Engineer: How does an antibody grip a site where acidic side chains sit beside a tryptophan and a run of aliphatic residues? It has to cover the nonpolar surface while giving the charges suitable partners. The target is a bacterial glutaredoxin, and the binder is an Fv, numbered sequentially along each chain.

Target: MDVNERIKAVLAEHPIVLFMKGTPEFPMCGFSSRAAQALNESHAQFHAVNVLADPEIRAALPHYANWPTFPQLFIQGELIGGCDIVEDLKASGELARMAADVAGASHA

Starting design: VH: QVQLVQSGAEVKKPGASVKVSCKAFGYTFTSYTIHWVRQAPGQGLEWVGWIRPLSGRTNYAQKFQGRVTMTRDTSISTAYMELSRLRSDDTAVYYCARSKSPYTAPRYMDYWGQGTMVTVSS VL: DIQMTQSPSSVSASVGDRVTIACRASQSVLKNLNWYQQRPGKAPQLLIYAADKLQSGVPSRFSGSGSGTDFTLTINSLQPEDFATYYCQQGISDPFTFGGGTKLEIK

This is the structural model for those sequences.
């Protein structure tokens, strides 16, 4: 399967996806750690993709999303932002609201 | 309709400070980053820095670090840029412009203020 | 810092001409390349974002292309209102940097 089709499939399967270095339990980069923590503290249910364990996705995602760095948070297939944006959304309460809206939509 | 309206022209002496305002209309102020870009007479565009109105976080070009301060007042949808210890080569038109996030693509400045001329002369 | 090099620095053209302006980045910016038009005495205005996407309200005679380091702005069938200075700008990393500009003058 083409790597871009694999990325589309992950984004279609999971309403909230965080592409990160490491895992939420064992992050390998401070930015990835902070983004995962913000999602957890917002009680968001999300799927994490460890790009260190998937070199094809790590290489392809920057072109797919037109964004060069990790982490990358996607909600309903759209790039929302990296660590700083995720933290801003968490601090305002907007991240929790966005996560709740997606959870309600996916229970149909 | 999206609009950014800036404060009026300023004439300053070397060593003084200037504070330029940028008031936003027609959109959710906290959802967009405000950039400051300057243009010296007859010259090109130079990025000064950005502020995120939601958090107040800033990032400045290295050449302005220590002399520029960007702030905002979300209750009146206004961003500010203060430049201190002015020199004659700070004479320029200072623009504010909005973009979504410095981390989300595409990163572009879709609406600009009208510009504020700051003249620094002895 | 990513340096942006525009060419030519100026161009003379007639109404109806096709004009191309080049922009080169010192390292890959993917498609994070934007084009602005600045008429004399006015603020810049966004024309093209993400290398090839037209901003709302921009005439279809403007187009952009490129990816990585090499980008082109094309104006087909030049109109009197197109005589202005054009800037490219990379949006991938701080500090955001602009090309030196291309002044388009009427012949």
């Amino acid at each position: 399967m083409d790597v871009n089709e694999r990325i589309k499939a992950v984004l279609a399967e999971h309403p909230i996806v965080l592409f990160m270095k490491g895992t939420p339990e064992f992050p390998m980069c401070g930015f990835s750690s902070r983004a995962a923590q913000a999602l957890n503290e917002s009680h968001a249910q999300f799927h994490a993709v460890n790009v260190l364990a998937d070199p094809e996705i790590r290489a392809a995602l920057p072109h797919y999303a037109n964004w060069p760095t990790f982490p990358q948070l996607f909600i309903q297939g759209e790039l929302i932002g990296g660590c700083d944006i995720v933290e801003d959304l968490k601090a305002s309460g907007e991240l929790a609201r966005m996560a709740a809206d997606v959870a309600g939509a996916s229970h149909a | 309709q999206v609009q950014l309206v800036q404060s009026g022209a300023e004439v300053k002496k070397p060593g003084a400070s200037v504070k330029v305002s940028c008031k936003a209309f027609g959109y959710t102020f906290t959802s967009y980053t405000i950039h400051w870009v300057r243009q010296a007479p007859g010259q090109g565009l130079e990025w000064v820095g950005w502020i995120r109105p939601l958090s107040g976080r800033t990032n400045y070009a290295q050449k302005f670090q220590g002399r520029v301060t960007m702030t905002r007042d979300t209750s009146i949808s206004t961003a500010y840029m203060e430049l201190s210890r002015l020199r004659s080569d700070d004479t320029a038109v200072y623009y504010c412009a909005r973009s979504k996030s410095p981390y989300t693509a595409p990163r572009y400045m879709d609406y600009w203020g009208q510009g504020t001329m700051v003249t620094v002369s002895s | 810092d990513i340096q942006m090099t525009q060419s030519p620095s100026s161009v003379s053209a007639s109404v109806g001409d096709r004009v191309t302006i080049a922009c080169r980045a010192s390292q890959s910016v993917l498609k994070n390349l934007n084009w602005y038009q600045q008429r004399p005495g006015k603020a810049p205005q966004l024309l093209i974002y993400a290398a090839d996407k037209l901003q709302s309200g921009v005439p279809s005679r403007f187009s952009g292309s490129g990816s990585g380091t090499d980008f082109t702005l094309t104006i087909n069938s030049l109109q009197p209102e197109d005589f202005a200075t054009y800037y490219c700008q990379q949006g991938i990393s701080d500090p955001f940097t602009f090309g030196g500009g291309t002044k388009l003058e009427i012949k």

Analyst: All structures and binding outcomes here are computed, not measured. At the start, heavy CDR2 faces the target's acidic helix around Asp84 and Asp88, heavy CDR3 covers target Trp67 and Ile85, and light CDR1 hydrogen-bonds to target Asn66.

Engineer: What happens with tyrosine in place of heavy Arg52, tryptophan in place of heavy Pro102 and glutamate in place of light Leu30?

Analyst: That variant is predicted to bind far worse. Heavy Arg52 forms salt bridges with target Asp84 and Asp88, which neutral tyrosine cannot replace. Heavy Pro102 only grazes target Trp67, while light Leu30 rests against target His63 and Asn66. The variant has no reliable pose, so blaming the lost charge is an inference.

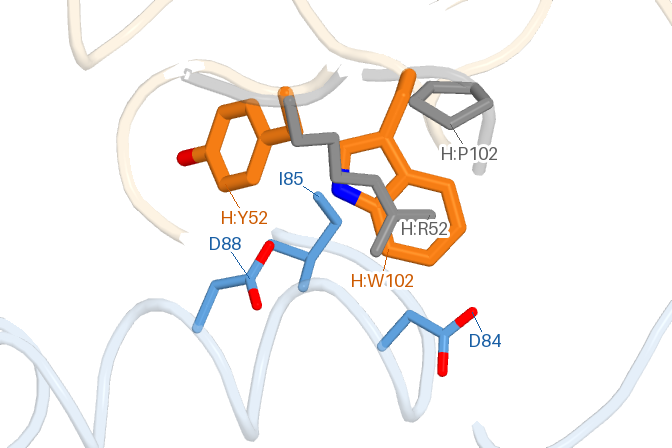
Tryptophan at heavy 102 and tyrosine at heavy 52 with target Asp84, Ile85 and Asp88, showing old side chains in gray, new ones in orange and target residues in blue. In every panel, a dashed line is a polar contact in that particular model; a bond that most other predictions lack is treated as absent in the text.

Engineer: And phenylalanine in place of heavy Leu54, threonine in place of heavy Ser55 and alanine in place of heavy Pro102?

Analyst: Predicted affinity decreases. Phenylalanine keeps leucine's contact with target Ser92 but trades Asp88 for Ala91, and threonine loses serine's hydrogen bond to target Asp88. Alanine only brushes target Ile80, and heavy Arg52 stops packing against target Ile85. A looser hold on the acidic helix may be the cause.

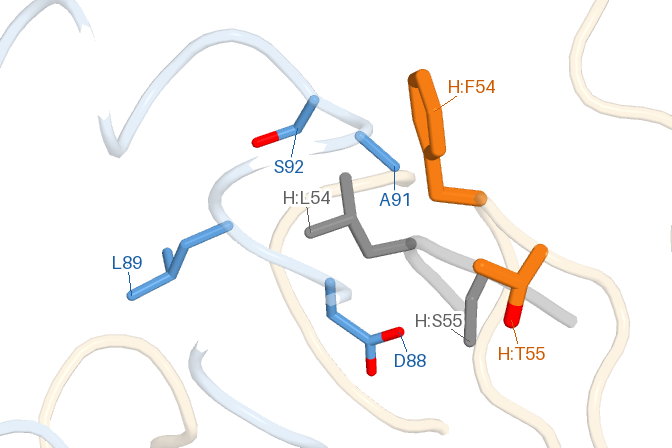
Phenylalanine at heavy 54 and threonine at heavy 55 with target Asp88, Ala91 and Ser92.

Engineer: What about asparagine in place of heavy Tyr103 and leucine in place of heavy Ala105?

Analyst: It is far inferior by the score, with no dependable pose. The tyrosine lies against target Trp67 and Ile85 and hydrogen-bonds to target Asp84. Asparagine probably covers less of that surface, and leucine may crowd target Asn66 and Trp67, where alanine fits.

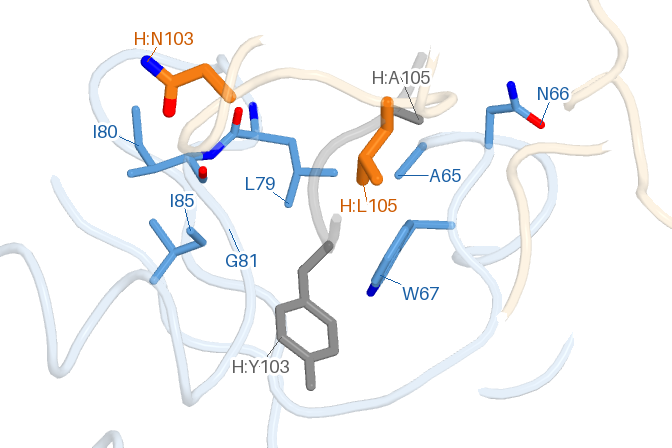
Asparagine at heavy 103 and leucine at heavy 105 with target Asn66, Trp67 and Ile85.

Engineer: Suppose we have lysine in place of heavy Ser55, tyrosine in place of heavy Arg57, phenylalanine in place of heavy Pro102 and glutamine in place of light Leu30?

Analyst: Predicted affinity decreases sharply. The new contacts are uncertain, but the mutations remove the serine that bonds to target Asp88 and the arginine that pairs with target Asp84 and Glu87. Either loss could matter.

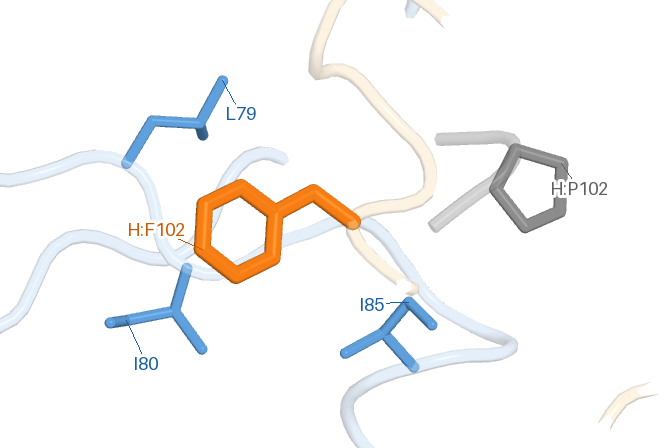
Phenylalanine at heavy 102 with target Leu79, Ile80 and Ile85.

Engineer: How about tyrosine in place of heavy Arg52, serine in place of heavy Pro102 and alanine in place of light Val29?

Analyst: This is predicted to bind far worse and cannot be placed with confidence. The proline and valine hardly reach the target, making the arginine's lost salt bridges the likeliest explanation.

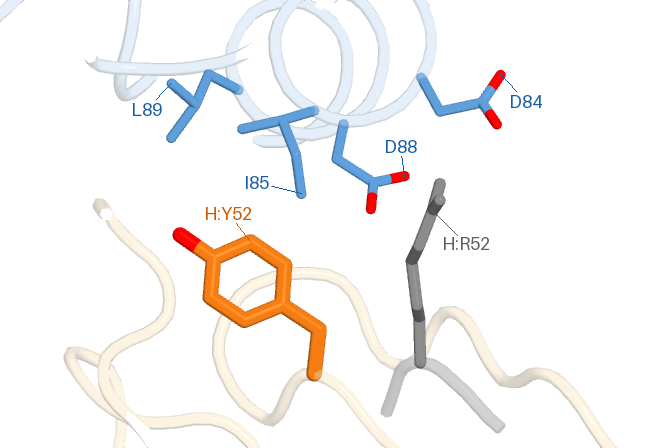
Tyrosine at heavy 52 with target Asp84, Ile85 and Asp88.

Engineer: What of glutamate in place of heavy Arg57, tryptophan in place of heavy Arg107 and methionine in place of light Ile92?

Analyst: By the score it is far inferior, and its pose is unresolved. Glutamate might ease repulsion from target Arg34, but would face target Asp84 and Glu87 with their own charge. The other mutations may disturb packing against target Trp67 and Pro68.

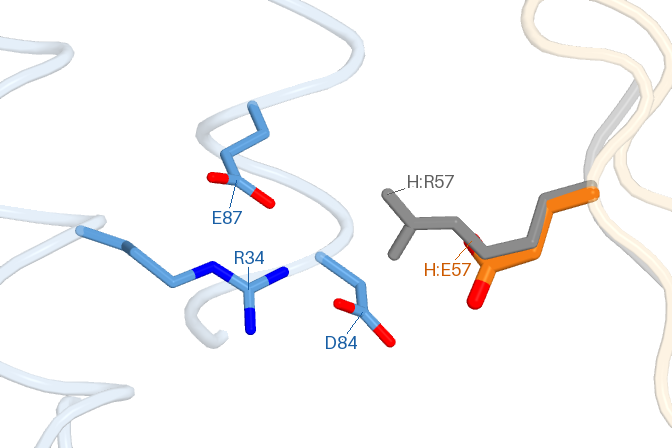
Glutamate at heavy 57 with target Arg34, Asp84 and Glu87.

Engineer: And glutamine in place of heavy Arg57, leucine in place of heavy Ser101 and asparagine in place of light Lys31?

Analyst: Predicted affinity decreases greatly, leaving no trustworthy pose. Even a neutral replacement for the arginine forfeits its salt bridges. However, heavy Ser101 touches target Ile85 and light Lys31 makes a backbone hydrogen bond with target Asn66, so the cause may be shared.

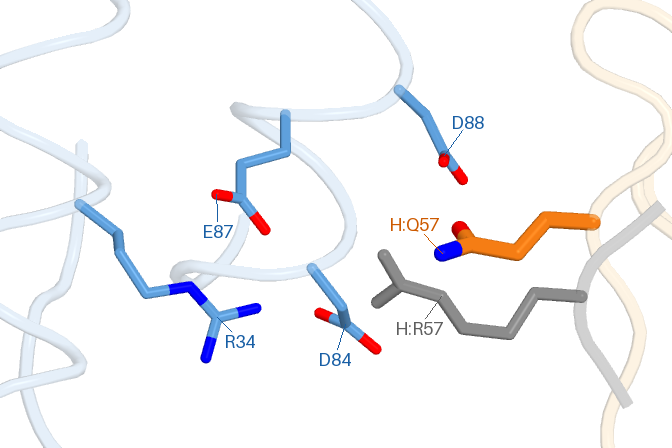
Glutamine at heavy 57 with target Arg34, Asp84, Glu87 and Asp88.

Engineer: What comes of glycine in place of heavy Ser55, asparagine in place of heavy Arg57 and valine in place of heavy Thr104?

Analyst: The variant is predicted to bind far worse. The threonine only skims target Trp67 and the Leu79 to Gly81 strand. Losing a hydroxyl and a positive charge opposite the acidic helix seems more important, though no firm pose confirms it.

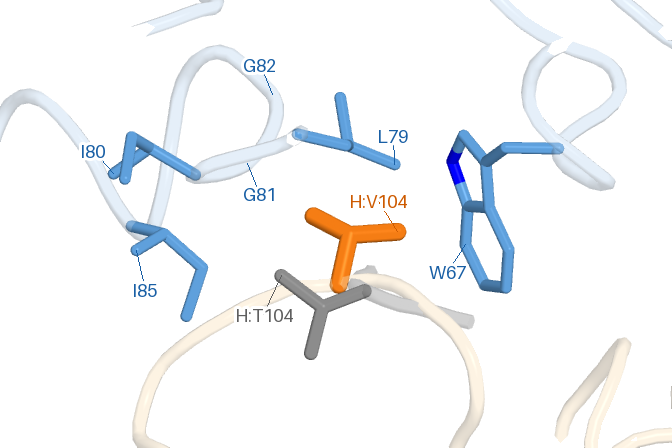
Valine at heavy 104 with target Trp67, Leu79, Ile80 and Gly81.

Engineer: What about isoleucine in place of heavy Leu54, proline in place of heavy Ala105 and isoleucine in place of heavy Tyr108?

Analyst: Predicted affinity increases, and this becomes the working design. Where alanine meets target Asn66 and Trp67, proline spans target Trp67, Leu79, Gly81 and Ile85, suggesting that its ring suits this nonpolar patch. Heavy Ile54 keeps target Ser92 and trades Asp88 for Glu94, while heavy 108 has no steady contact either way.

Elsewhere, heavy Arg52 and Arg57 gain packing against target Asp88, heavy Tyr103 reaches target Leu89, and light Leu30 leaves target His63. No single mutation can be credited.

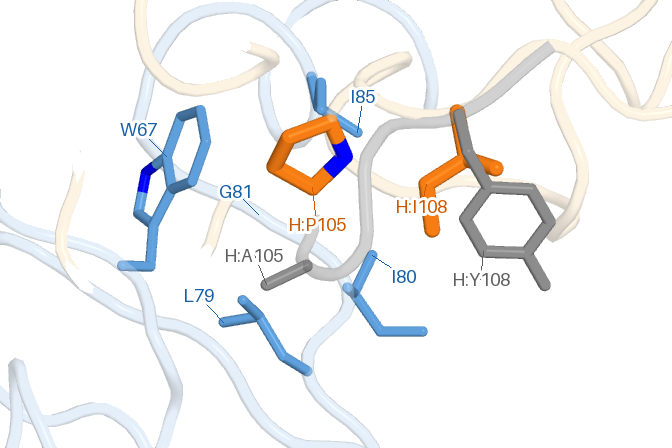
Proline at heavy 105 and isoleucine at heavy 108 with target Trp67, Leu79, Gly81 and Ile85.

Engineer: From there, what about tyrosine in place of heavy Arg52 and serine in place of light Asn32?

Analyst: It is far inferior by the score, with uncertain geometry. The salt bridges to target Asp84 and Asp88 again lose their arginine. Light Asn32 hydrogen-bonds to both backbone and side chain of target Asn66, which shorter serine may not manage.

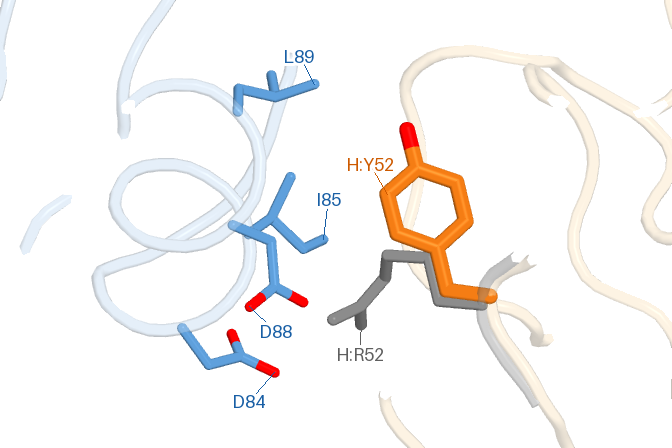
Tyrosine at heavy 52 with target Asp84, Asp88 and Leu89.

Engineer: And leucine in place of heavy Thr104, isoleucine in place of light Leu30 and tyrosine in place of light Lys31?

Analyst: Predicted affinity decreases steeply. Light Leu30 lies along target Asn66, Trp67 and Pro68, beside light Lys31's backbone hydrogen bond. Different branching and bulk might spoil that fit, or the new leucine might crowd the target strand. Without a reliable pose, the cause stays open.

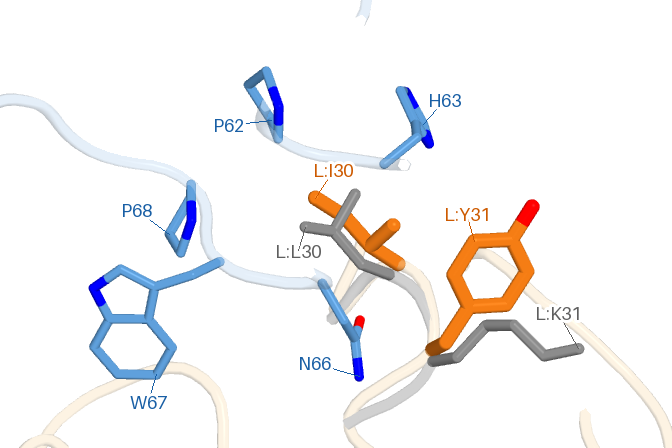
Isoleucine at light 30 and tyrosine at light 31 with target His63, Asn66, Trp67 and Pro68.

Engineer: How about serine in place of heavy Pro105, glutamate in place of heavy Arg107, aspartate in place of light Asn32 and leucine in place of light Gly91?

Analyst: That is predicted to bind far worse, with no settled pose. Heavy Arg107 and light Asn32 both hydrogen-bond to the backbone of target Asn66, and carboxylates cannot donate such bonds. Serine also lacks proline's nonpolar ring, and leucine adds bulk near target Trp67. Any of these could contribute.

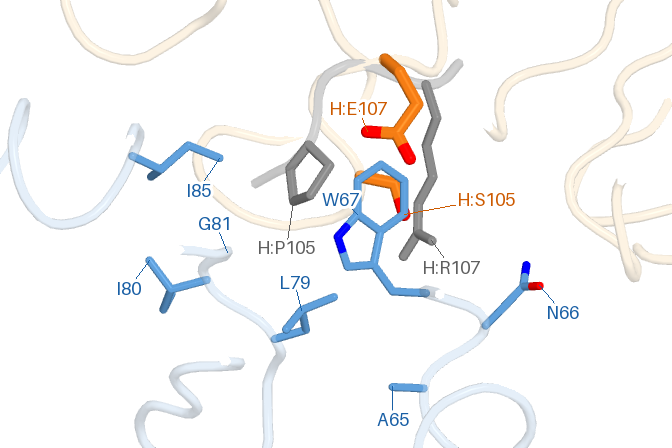
Serine at heavy 105 and glutamate at heavy 107 with target Asn66, Trp67 and Leu79.

Engineer: What happens with glycine in place of heavy Ser55, leucine in place of heavy Tyr103 and glycine in place of light Leu30?

Analyst: By the score, it is far inferior. In the working design, heavy Tyr103 sits against target Leu89, Glu94 and Met98 and hydrogen-bonds to that glutamate, which leucine's side chain cannot do. The glycines remove side chains that meet target Asp88 and the Asn66 loop. The new pose is unclear, but the losses plausibly add up.

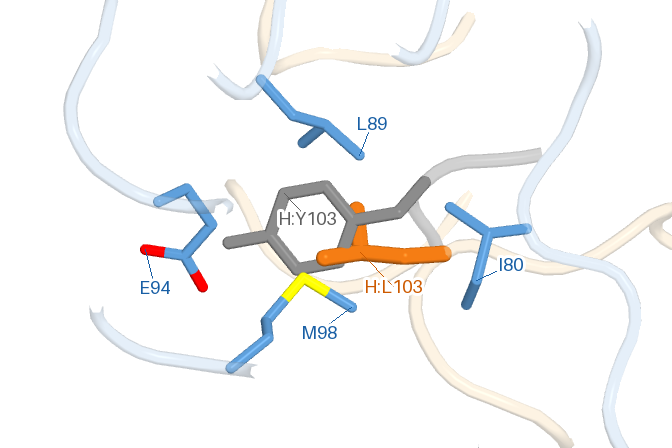
Leucine at heavy 103 with target Ile80, Leu89, Glu94 and Met98.

Engineer: And asparagine in place of heavy Ser101, serine in place of heavy Thr104 and alanine in place of heavy Pro105?

Analyst: Predicted affinity decreases. Alanine keeps target Trp67 but loses Leu79, Gly81 and Ile85, and heavy Arg52 loses its packing against target Asp88. Contacts at heavy 101 stay absent and those at heavy 104 stay marginal, which points toward the missing proline.

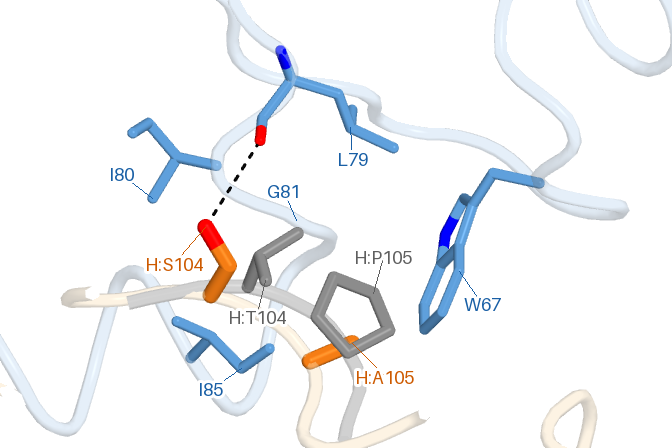
Alanine at heavy 105 and serine at heavy 104 with target Trp67, Leu79, Gly81 and Ile85.

Engineer: What about serine in place of heavy Thr104 and tyrosine in place of heavy Pro106?

Analyst: It is predicted to bind better, and both mutations join the working design. Heavy Pro106 has no steady contact, whereas tyrosine lies against target Asn66, Trp67 and Leu79 and hydrogen-bonds to the backbone of target Ala65. That probably outweighs heavy Arg107 losing its contacts with target Asn66 and Trp67. The serine remains peripheral.

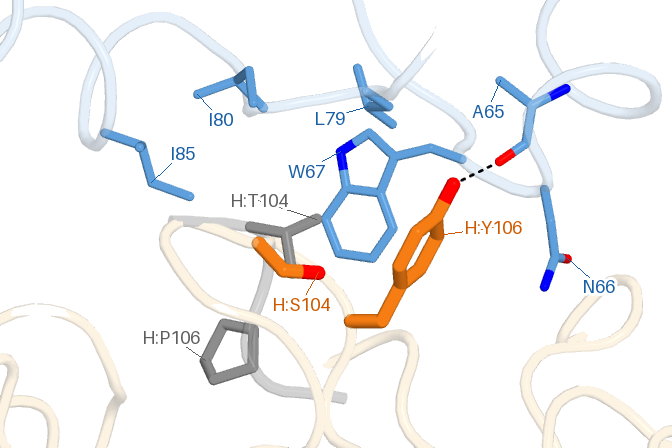
Tyrosine at heavy 106 and serine at heavy 104 with target Ala65, Asn66, Trp67 and Leu79.

Engineer: What of glycine in place of heavy Ser55, tyrosine in place of heavy Ser104 and aspartate in place of light Asn32?

Analyst: Predicted affinity decreases greatly, and the placement is unreliable. Side-chain hydrogen-bond donors to target Asp88 and Asn66 disappear together, and tyrosine may not fit where serine just brushes target Ile80 and Ile85.

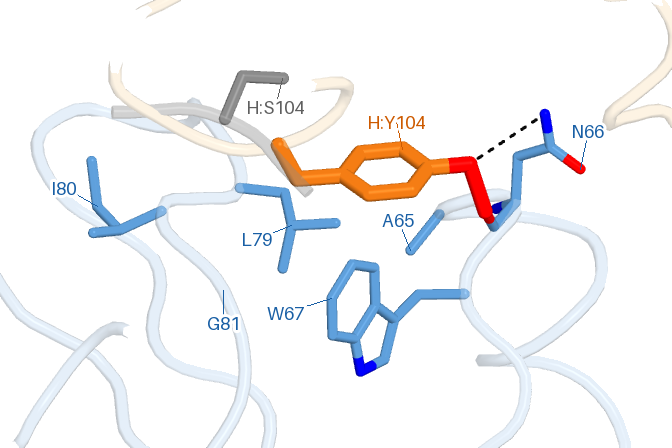
Tyrosine at heavy 104 with target Trp67, Leu79 and Ile80.

Engineer: And lysine in place of heavy Ser31, arginine in place of heavy Ser101, leucine in place of heavy Met109 and alanine in place of heavy Asp110?

Analyst: This variant is superior by the score, and all four mutations are kept. The contacts do not explain it: none of these positions holds the target steadily before or after, and the lysine even approaches the like charge of target Arg97. A more positive binder might suit the acidic site, but that is conjecture.

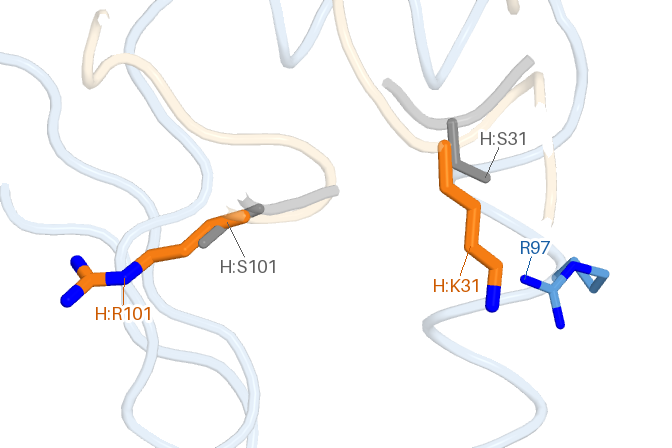
Lysine at heavy 31 and arginine at heavy 101 with target Arg97.

Engineer: Which design is best overall?

Analyst: That one, which is predicted to bind far better than the start and has a confidently modelled interface. It carries heavy Lys31, Ile54, Arg101, Ser104, Pro105, Tyr106, Ile108, Leu109 and Ala110, with the light chain unchanged.

Final design: VH: QVQLVQSGAEVKKPGASVKVSCKAFGYTFTKYTIHWVRQAPGQGLEWVGWIRPISGRTNYAQKFQGRVTMTRDTSISTAYMELSRLRSDDTAVYYCARSKRPYSPYRILAYWGQGTMVTVSS VL: DIQMTQSPSSVSASVGDRVTIACRASQSVLKNLNWYQQRPGKAPQLLIYAADKLQSGVPSRFSGSGSGTDFTLTINSLQPEDFATYYCQQGISDPFTFGGGTKLEIK

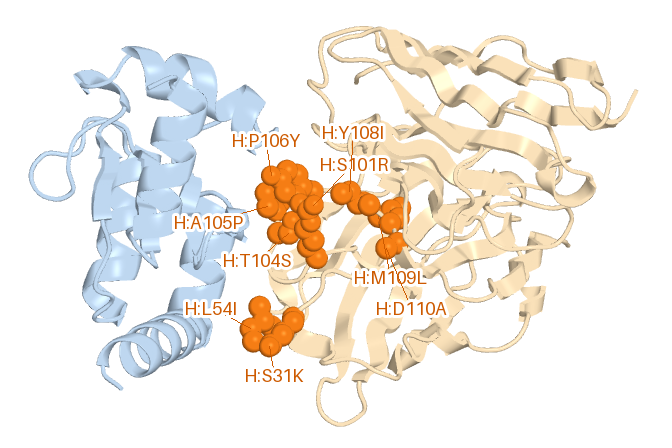
The whole final complex, with the target in pale blue, the binder in pale orange and side chains that differ from the start as orange spheres.

Engineer: So what does this target want from a binder?

Analyst: At the target's acidic helix, the predictions favor positive charge and hydrogen-bond donors: heavy Arg52 pairs with target Asp84 and Asp88, and heavy Arg57 and Ser55 converge on the latter. On the nonpolar surface they favor rings, with compact heavy Pro105 between target Trp67 and Ile85, and heavy Tyr103 and Tyr106 combining packing with hydrogen bonds to target Glu94 and Ala65. At the target's Asn66 to Pro68 loop, they favor keeping light Asn32's amide, light Lys31's backbone bond and aliphatic light Leu30 and Ile92.

They disfavor removing either heavy CDR2 arginine, replacing donors with acids, shrinking heavy Tyr103 or Pro105, and adding bulk at heavy 104. Because every variant combines mutations, each of these preferences remains an inference.